# Changes to a nanobody against bacterial 7-carboxy-7-deazaguanine synthase

The target was bacterial 7-carboxy-7-deazaguanine synthase: MDSILVETFHQAGFKVAIETNGTLKPPPNIDWICVSPKANTSLILNYGNELKLVFPQINSPPELFQNLDFQYFFIQPMSGKQLYNNTQLALDYCLKHPQWRISLQTHNILNIQ

The starting nanobody, numbered sequentially along its chain, was: QVQLVESGGGLVQVGGSLRLSCVVSGSVFRPLIMGWYRQAPGKRREMVADIIRSGSTDYAGSVKGRFTISRDNAKKTSYLQMNNVKPEDTGVYYCRLNGDGVYWGQGTQVTVSS

The two are predicted to dock like this:
């Protein structure tokens, strides 16, 4: 996504939201920035509107991210064979840590202000 | 409810300086990015400068070294110090806030005269 494309969407009356792993700097004038860090990657983009962390990850616990400049912090239970257990772990974590909210992979793509 | 009010615009001579201010009023959850954009007649609105809550900045190449953005988080205010202004800096300057959404000011005119 480049700045010309973002401007084109804005001129047509749209808002632009991105979801990124945070390894590259986005163009300016993005309306909503969601960062979903991946294991074993360095964050270049360490601020945004949302941080969404796949949970649990031994090497990427929520405590590593909780002091970064994000408006909202989400944990998303890891998919796969352990999804039920991971969902219970995520629920328990969020009950104990009110900064964090659970994300169940249904999010409002049209959450435009 | 949330309003951005720009001030400090006006007429300035080539090579001169001007300081723009933008005050955020109303309830907004922790402003994330404060910025300045500008639009000359017949042109697209373009980014001039951004500053995030921690103080890191980004500038358009055409203003780098001449303009400085800063912010006061306690006052929810951003500032654009415009030095060594050029005729191409003429335009309407808009304050932009990214917090729990994107908000724009109504704009303030800057006119650079020779």
């Amino acid at each position: 996504m480049d700045s010309i494309l973002v401007e084109t969407f804005h001129q047509a009356g749209f808002k632009v939201a991105i979801e990124t792993n945070g390894t590259l700097k986005p163009p300016p004038n993005i309306d909503w920035i969601c960062v979903s860090p991946k294991a074993n990657t360095s964050l270049i983009l360490n601020y945004g509107n949302e941080l969404k962390l796949v949970f649990p990850q031994i090497n990427s616990p929520p405590e590593l991210f909780q002091n970064l400049d994000f408006q909202y912090f989400f944990i998303q239970p890891m998919s796969g064979k352990q999804l039920y257990n991971n969902t219970q772990l995520a629920l328990d974590y969020c009950l104990k840590h009110p900064q964090w909210r659970i994300s169940l992979q249904t999010h409002n793509i049209l959450n435009i202000q | 409810q949330v309003q951005l009010v720009e001030s400090g615009g006006g007429l300035v001579q080539v090579g001169g300086s001007l300081r723009l201010s933008c005050v955020v009023s109303g309830s907004v959850f922790r402003p994330l990015i404060m910025g300045w954009y500008r639009q000359a007649p017949g042109k697209r609105r373009e980014m001039v400068a951004d500053i995030i809550r921690s103080g890191s900045t980004d500038y358009a190449g055409s203003v780098k070294g001449r303009f400085t953005i800063s912010r006061d988080n306690a006052k929810k205010t951003s500032y654009l110090q415009m030095n060594n202004v050029k005729p191409e800096d003429t335009g309407v300057y808009y304050c932009r806030l990214n917090g729990d959404g994107v908000y724009w000011g109504q704009g303030t005119q800057v006119t650079v005269s020779s």

All structures and outcomes here were computed, and none was measured at the bench.

## Trial 1: S54->K + V102->I

Binder S54 in CDR2 grazed target D69, and V102 in CDR3 rested on target D31. Changing them to lysine and isoleucine was predicted to weaken binding. Both new residues packed against those aspartates, but binder N98 lost its hydrogen bond to the target I30 backbone, perhaps because CDR3 shifted.

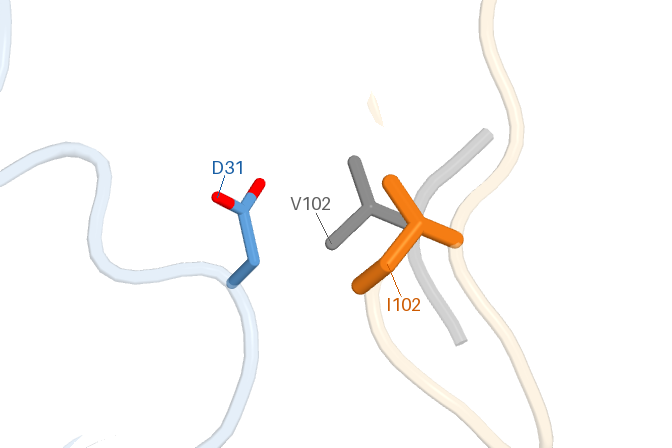
V102->I beside target D31, with the old side chain gray, the new one orange and the target blue. Each close-up shows one of several predicted models, with close polar atoms joined by dashes; the text goes by what most predictions agree on, which may be fewer bonds.

## Trial 2: L32->K + R96->N

Binder L32 in CDR1 lay against target Y47, G48, N49 and D69, while R96 hydrogen-bonded to target N29 and the I30 backbone. The calculation strongly disfavored the pair and gave no reliable pose. Burying a charge at position 32 may have been costly, though the changes could not be separated.

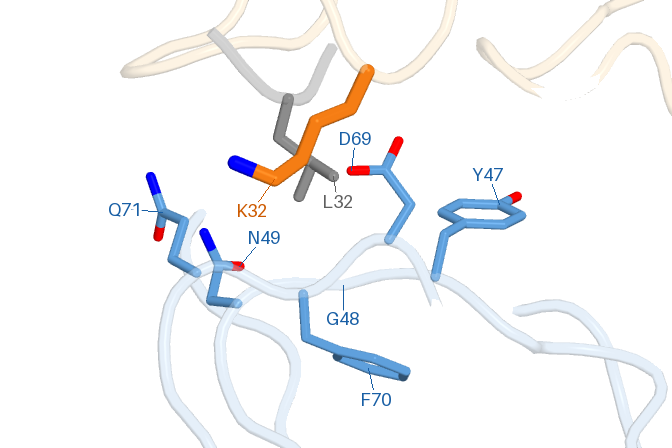
L32->K among target Y47, G48, N49 and D69.

## Trial 3: F29->Y + R30->K + N98->Q

Binder F29 packed against target Q71 and Y72, and the R30 backbone bonded to that glutamine. Binder N98 hydrogen-bonded to target N49 and the backbone of I30 and D31. The three changes were predicted to strengthen binding and were carried forward.

Y29 kept the packing and added hydrogen bonds with target Q71, K30 reached the target F70 backbone, and Q98 retained its predecessor's partners. The extra CDR1 bonds offered a likely explanation, although no change was tested alone.

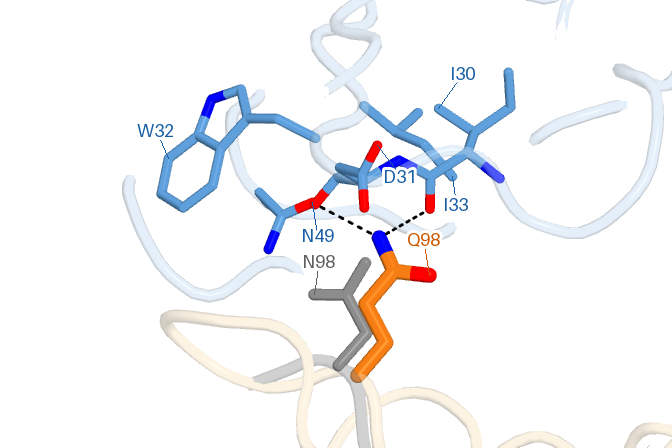
N98->Q with target I30, D31, W32, I33 and N49.

## Trial 4: Y29->I + R53->K

Binder Y29 lay against target Q71 and Y72, and R53 formed a salt bridge with target D69. Replacing both was expected to hurt badly. I29 and K53 only brushed the target, and binder K30 lost its bond to target F70. Isoleucine probably could not reproduce the ring's broad contact, nor lysine the hydrogen-bonding geometry of arginine.

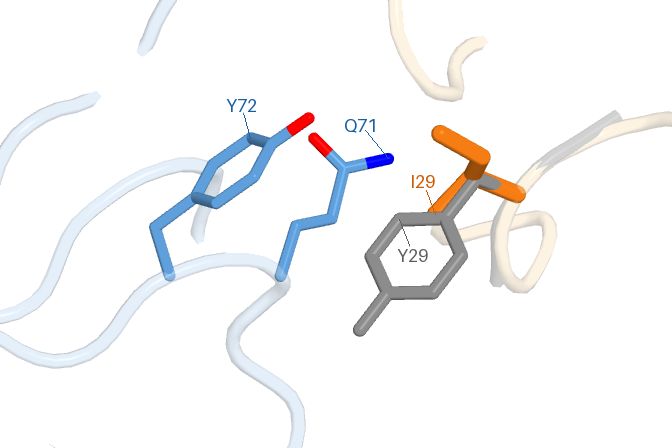
Y29->I beside target Q71 and Y72.

## Trial 5: L32->G + D100->L

Binder L32 covered target G48, N49 and D69, whereas D100 skimmed target W32, Q71 and Y72. Predicted binding fell sharply. L100 packed against target Y72, but G32 made no lasting contact, and binder Y29 and K30 lost hydrogen bonds. Removing the leucine may have loosened CDR1 as a whole.

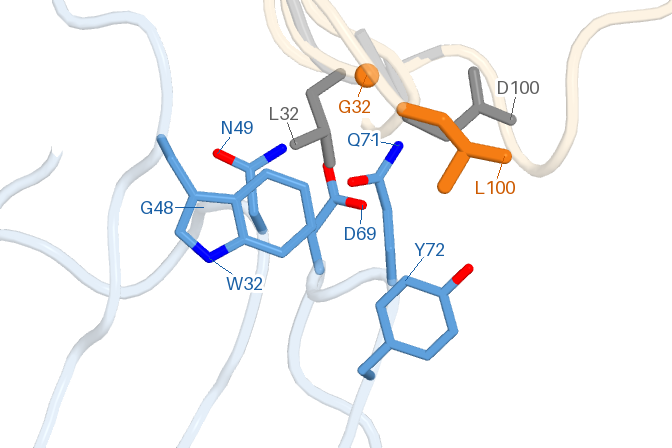
L32->G + D100->L with target W32, G48, N49, D69, Q71 and Y72.

## Trial 6: Y29->D + D58->G

Binder Y29 engaged target Q71 and Y72, and D58 paired with target K25. These changes were heavily disfavored by the calculation. The nanobody could not be placed with confidence, plausibly because an aromatic contact and a salt bridge had been removed together.

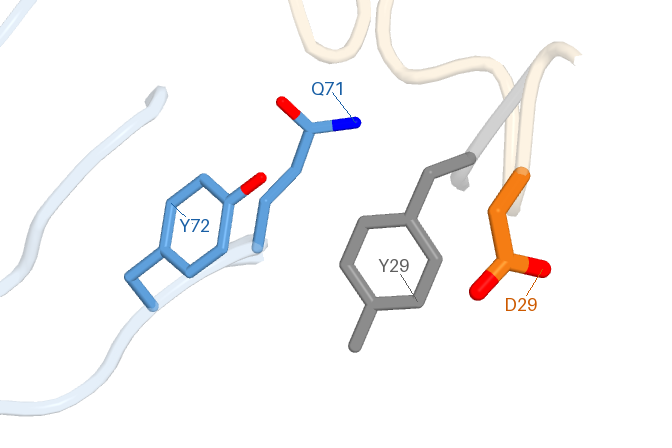
Y29->D next to target Q71 and Y72.

## Trial 7: I33->L + V102->P

Binder I33 touched target Y47, and V102 touched target D31. The variant was predicted to bind far more weakly. No dependable pose emerged to explain why, though proline restricts the backbone and might have distorted CDR3.

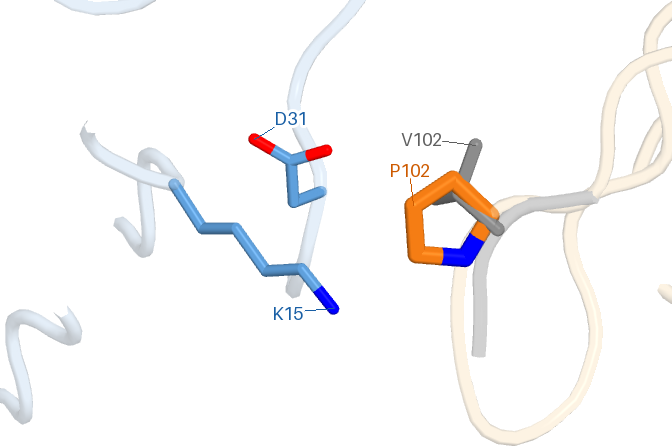
V102->P, laid onto the earlier design's pose, with target K15 and D31.

## Trial 8: R53->K + V102->K

Binder R53 was salt-bridged to target D69, and V102 sat against target D31. The two lysines were expected to hurt considerably. K102 gained a salt bridge to target D31 and hydrogen bonds to H10 and N29. However, K53 nearly let go of target D69, and binder Y29, K30 and R96 lost bonds to the target backbone, which apparently outweighed the gains.

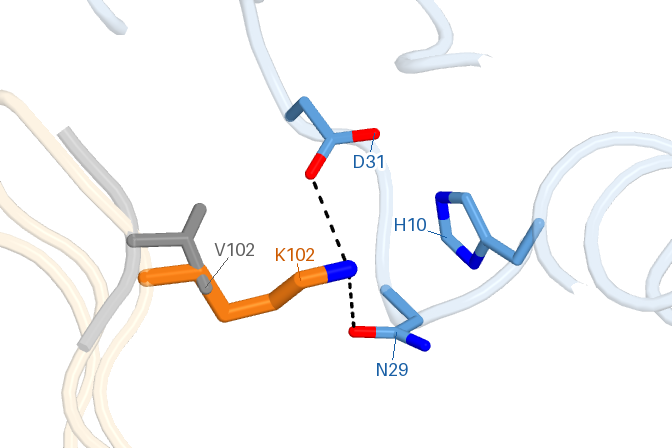
V102->K with target H10, N29 and D31.

## Trial 9: I33->N + D100->N

Binder I33 packed against target Y47, while D100 lightly touched target W32, Q71 and Y72. The calculation came out firmly against this pair. N100 hydrogen-bonded to target Y72, but N33 scarcely reached target Y47, and binder Y29 lost its bond to the target Q71 backbone. A small polar amide was probably a poor partner for the Y47 ring.

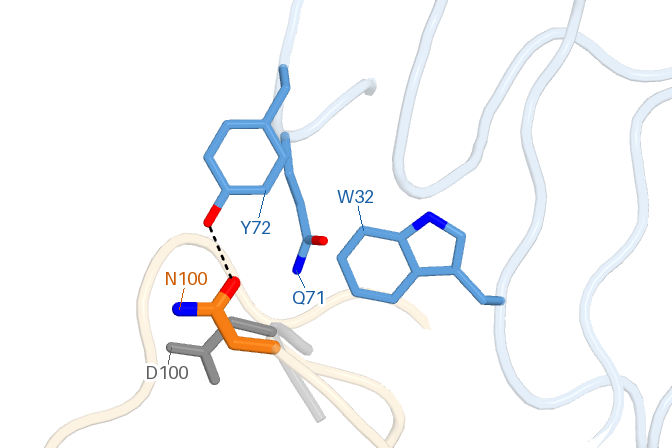
D100->N near target W32, Q71 and Y72.

## Trial 10: L32->F + R96->S

Binder L32 contacted target G48, N49 and D69, and R96 held target N29 and I30. Together the changes were predicted to weaken binding. F32 spread onto target Y47 and Q71, but S96 made no stable contact. Binder Y29, K30 and Y37 also lost bonds to the target backbone, and the broader packing seemingly did not compensate.

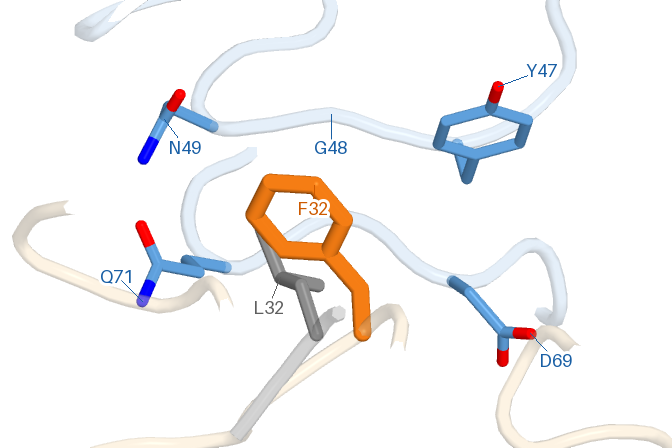
L32->F among target Y47, G48, N49, D69 and Q71.

## Trial 11: R53->N + G99->A

Binder R53 paired with target D69, and the G99 backbone bonded to target N49 and Q71. The calculation favored this variant, which became the best design so far.

N53 replaced the salt bridge with a hydrogen bond and still packed against target D69, so a positive charge appeared unnecessary there. A99 kept the backbone bonds and may have steadied CDR3, since alanine is less flexible than glycine. Either change could have supplied the gain.

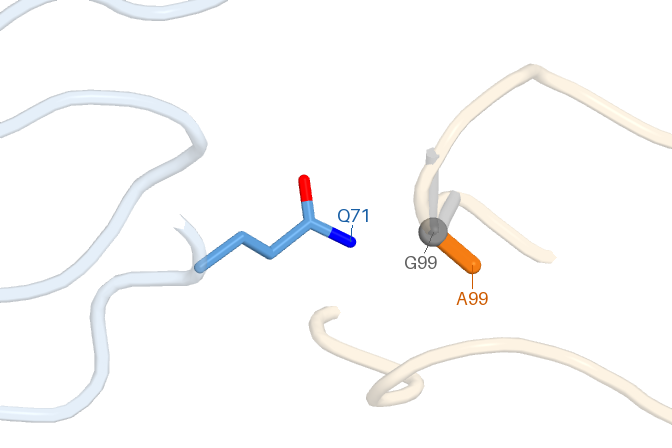
G99->A beside target Q71.

## Trial 12: L32->T + D100->N

Binder L32 now lay against target G48, N49 and Q71, and D100 hydrogen-bonded to target Y72. Changing both was predicted to weaken binding greatly. N100 preserved that bond, whereas T32 packed only against target D69. The shorter side chain at 32 seemed the likelier cause, though the lost charge at 100 could also have mattered.

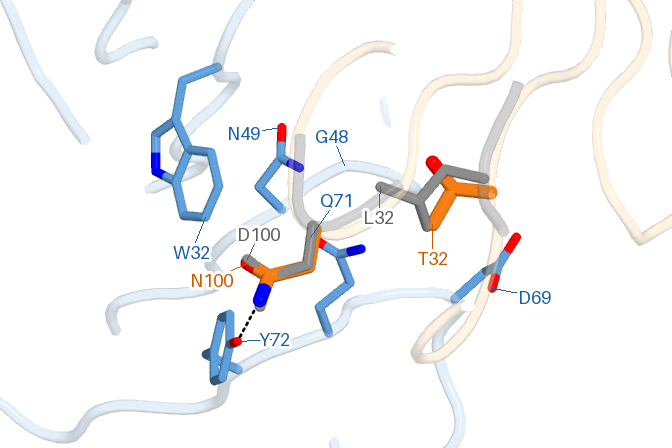
L32->T + D100->N with target W32, G48, N49, D69, Q71 and Y72.

## Trial 13: L32->H + D100->N

Again binder L32 started on target G48, N49 and Q71, and D100 on target Y72. This combination was strongly disfavored by the calculation. H32 bonded to the target G48 backbone and touched D69 but left N49 and Q71, while N100 kept its hydrogen bond without the packing. A new polar bond apparently could not repay those losses.

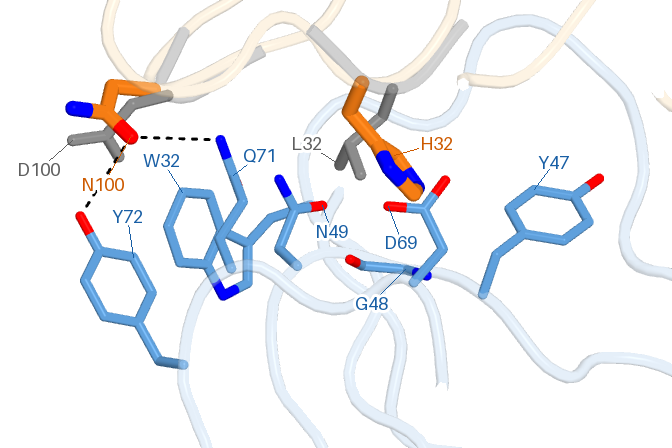
L32->H + D100->N with target residues including G48, N49, D69, Q71 and Y72.

## Trial 14: L32->Y + R96->N

Binder L32 rested on target G48, N49 and Q71, and R96 bonded to target N29 and I30. The changes were expected to hurt severely. Without a trustworthy pose, there were no contacts to show whether the bulkier tyrosine or the shorter asparagine was responsible.

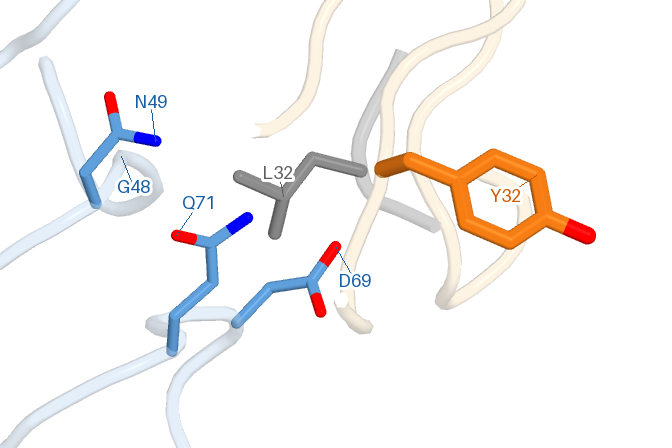
L32->Y among target G48, N49, D69 and Q71.

## Trial 15: K30->H + R96->I

Binder K30 contacted target Q71, while R96 packed against target N29 and hydrogen-bonded to it and the I30 backbone. The pair was predicted to strengthen binding, and both changes were kept.

H30 held on to target Q71 and added a hydrogen bond to D69. I96 gave up the arginine's bonds but still packed against target N29. Binder I33 and Y37 gained contact with target P28, and Y37 traded its bond to the target N29 backbone for one to S3. The gain may have come from the histidine's new bond, a closer fit around target P28, or both.

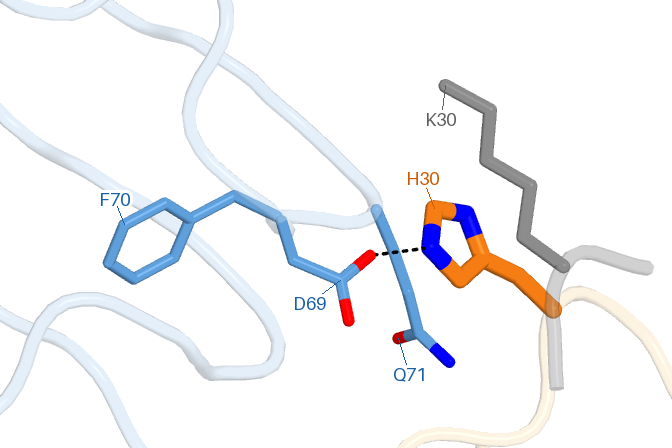
K30->H beside target D69, F70 and Q71.

## Trial 16: N53->L + I96->V

Binder N53 hydrogen-bonded to target D69, and I96 leaned on target N29. Modelled binding became much weaker, with no convincing pose. Leucine's side chain cannot hydrogen-bond to a carboxylate, and valine has less reach than isoleucine, so either could have contributed.

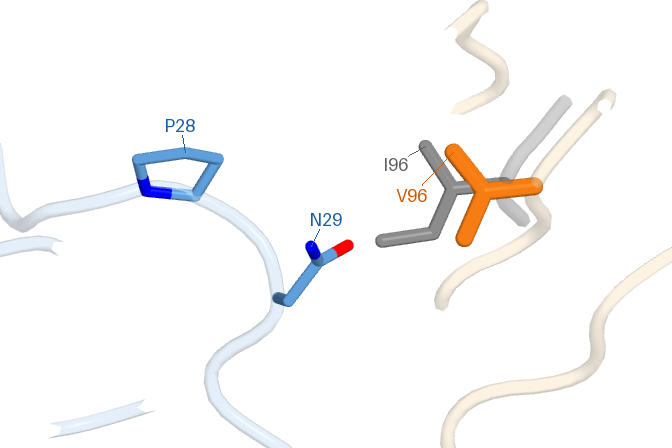
I96->V next to target P28 and N29.

## Trial 17: I52->F + D100->Q

Binder I52 packed against target Y47, and D100 made only glancing contact with target W32, N49 and Q71. The calculation disfavored the changes by a wide margin. The pose was too uncertain to reveal a cause, though phenylalanine might have crowded target Y47.

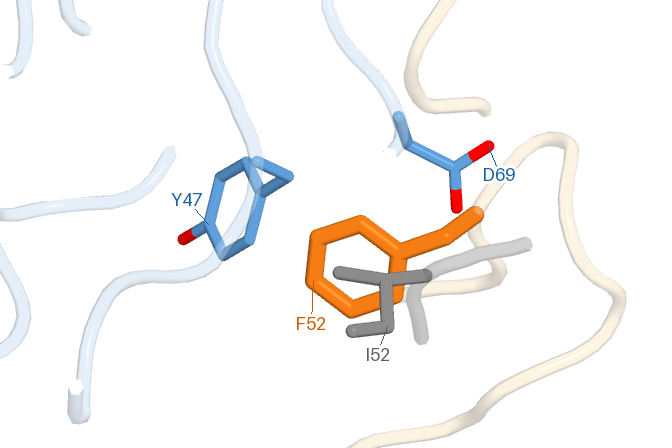
I52->F with target Y47 and D69.

## The final design and what the target wants

The best design overall came from trial 15: QVQLVESGGGLVQVGGSLRLSCVVSGSVYHPLIMGWYRQAPGKRREMVADIINSGSTDYAGSVKGRFTISRDNAKKTSYLQMNNVKPEDTGVYYCILQADGVYWGQGTQVTVSS

It carried F29->Y + R30->H + R53->N + R96->I + N98->Q + G99->A and was predicted to bind far more strongly than the start, with a confidently modelled interface.

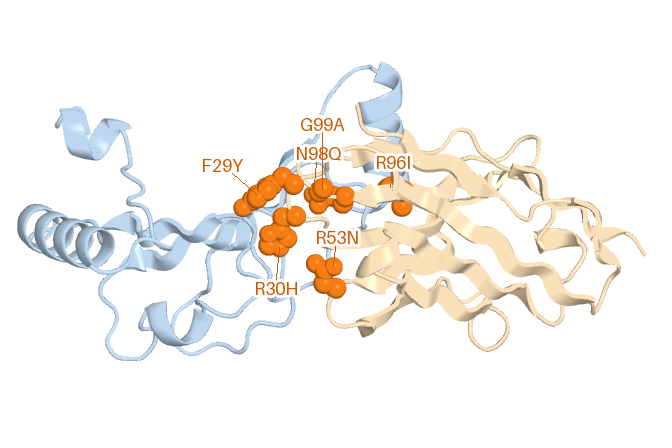
The final complex, with the target pale blue, the binder pale orange and side chains that differ from the start as orange spheres.

The predictions favored a CDR1 fitted closely around target Q71, with tyrosine at binder position 29, histidine at 30 and leucine at 32. They favored keeping isoleucines at 33 and 52 against target Y47, and a hydrogen-bond donor such as asparagine at 53 facing target D69. In CDR3, the preferred set was isoleucine at 96 against target N29, glutamine at 98 bonding to the target I30 and D31 backbone, alanine at 99 and valine at 102. Around these, binder D50 and D58 paired with target K25, while framework Y37 and M47 covered target P28, and R44, R45 and W104 met the target helix at E7 and T8.

The predictions disfavored every variant that replaced binder L32, I33, D100 or V102, removed the ring at 29, put lysine or leucine at 53, or put asparagine, serine or valine at 96. Because changes always came together, these preferences remained inferences. New contacts generally did not pay when CDR1 lost its hydrogen bonds to the target backbone at F70 and Q71.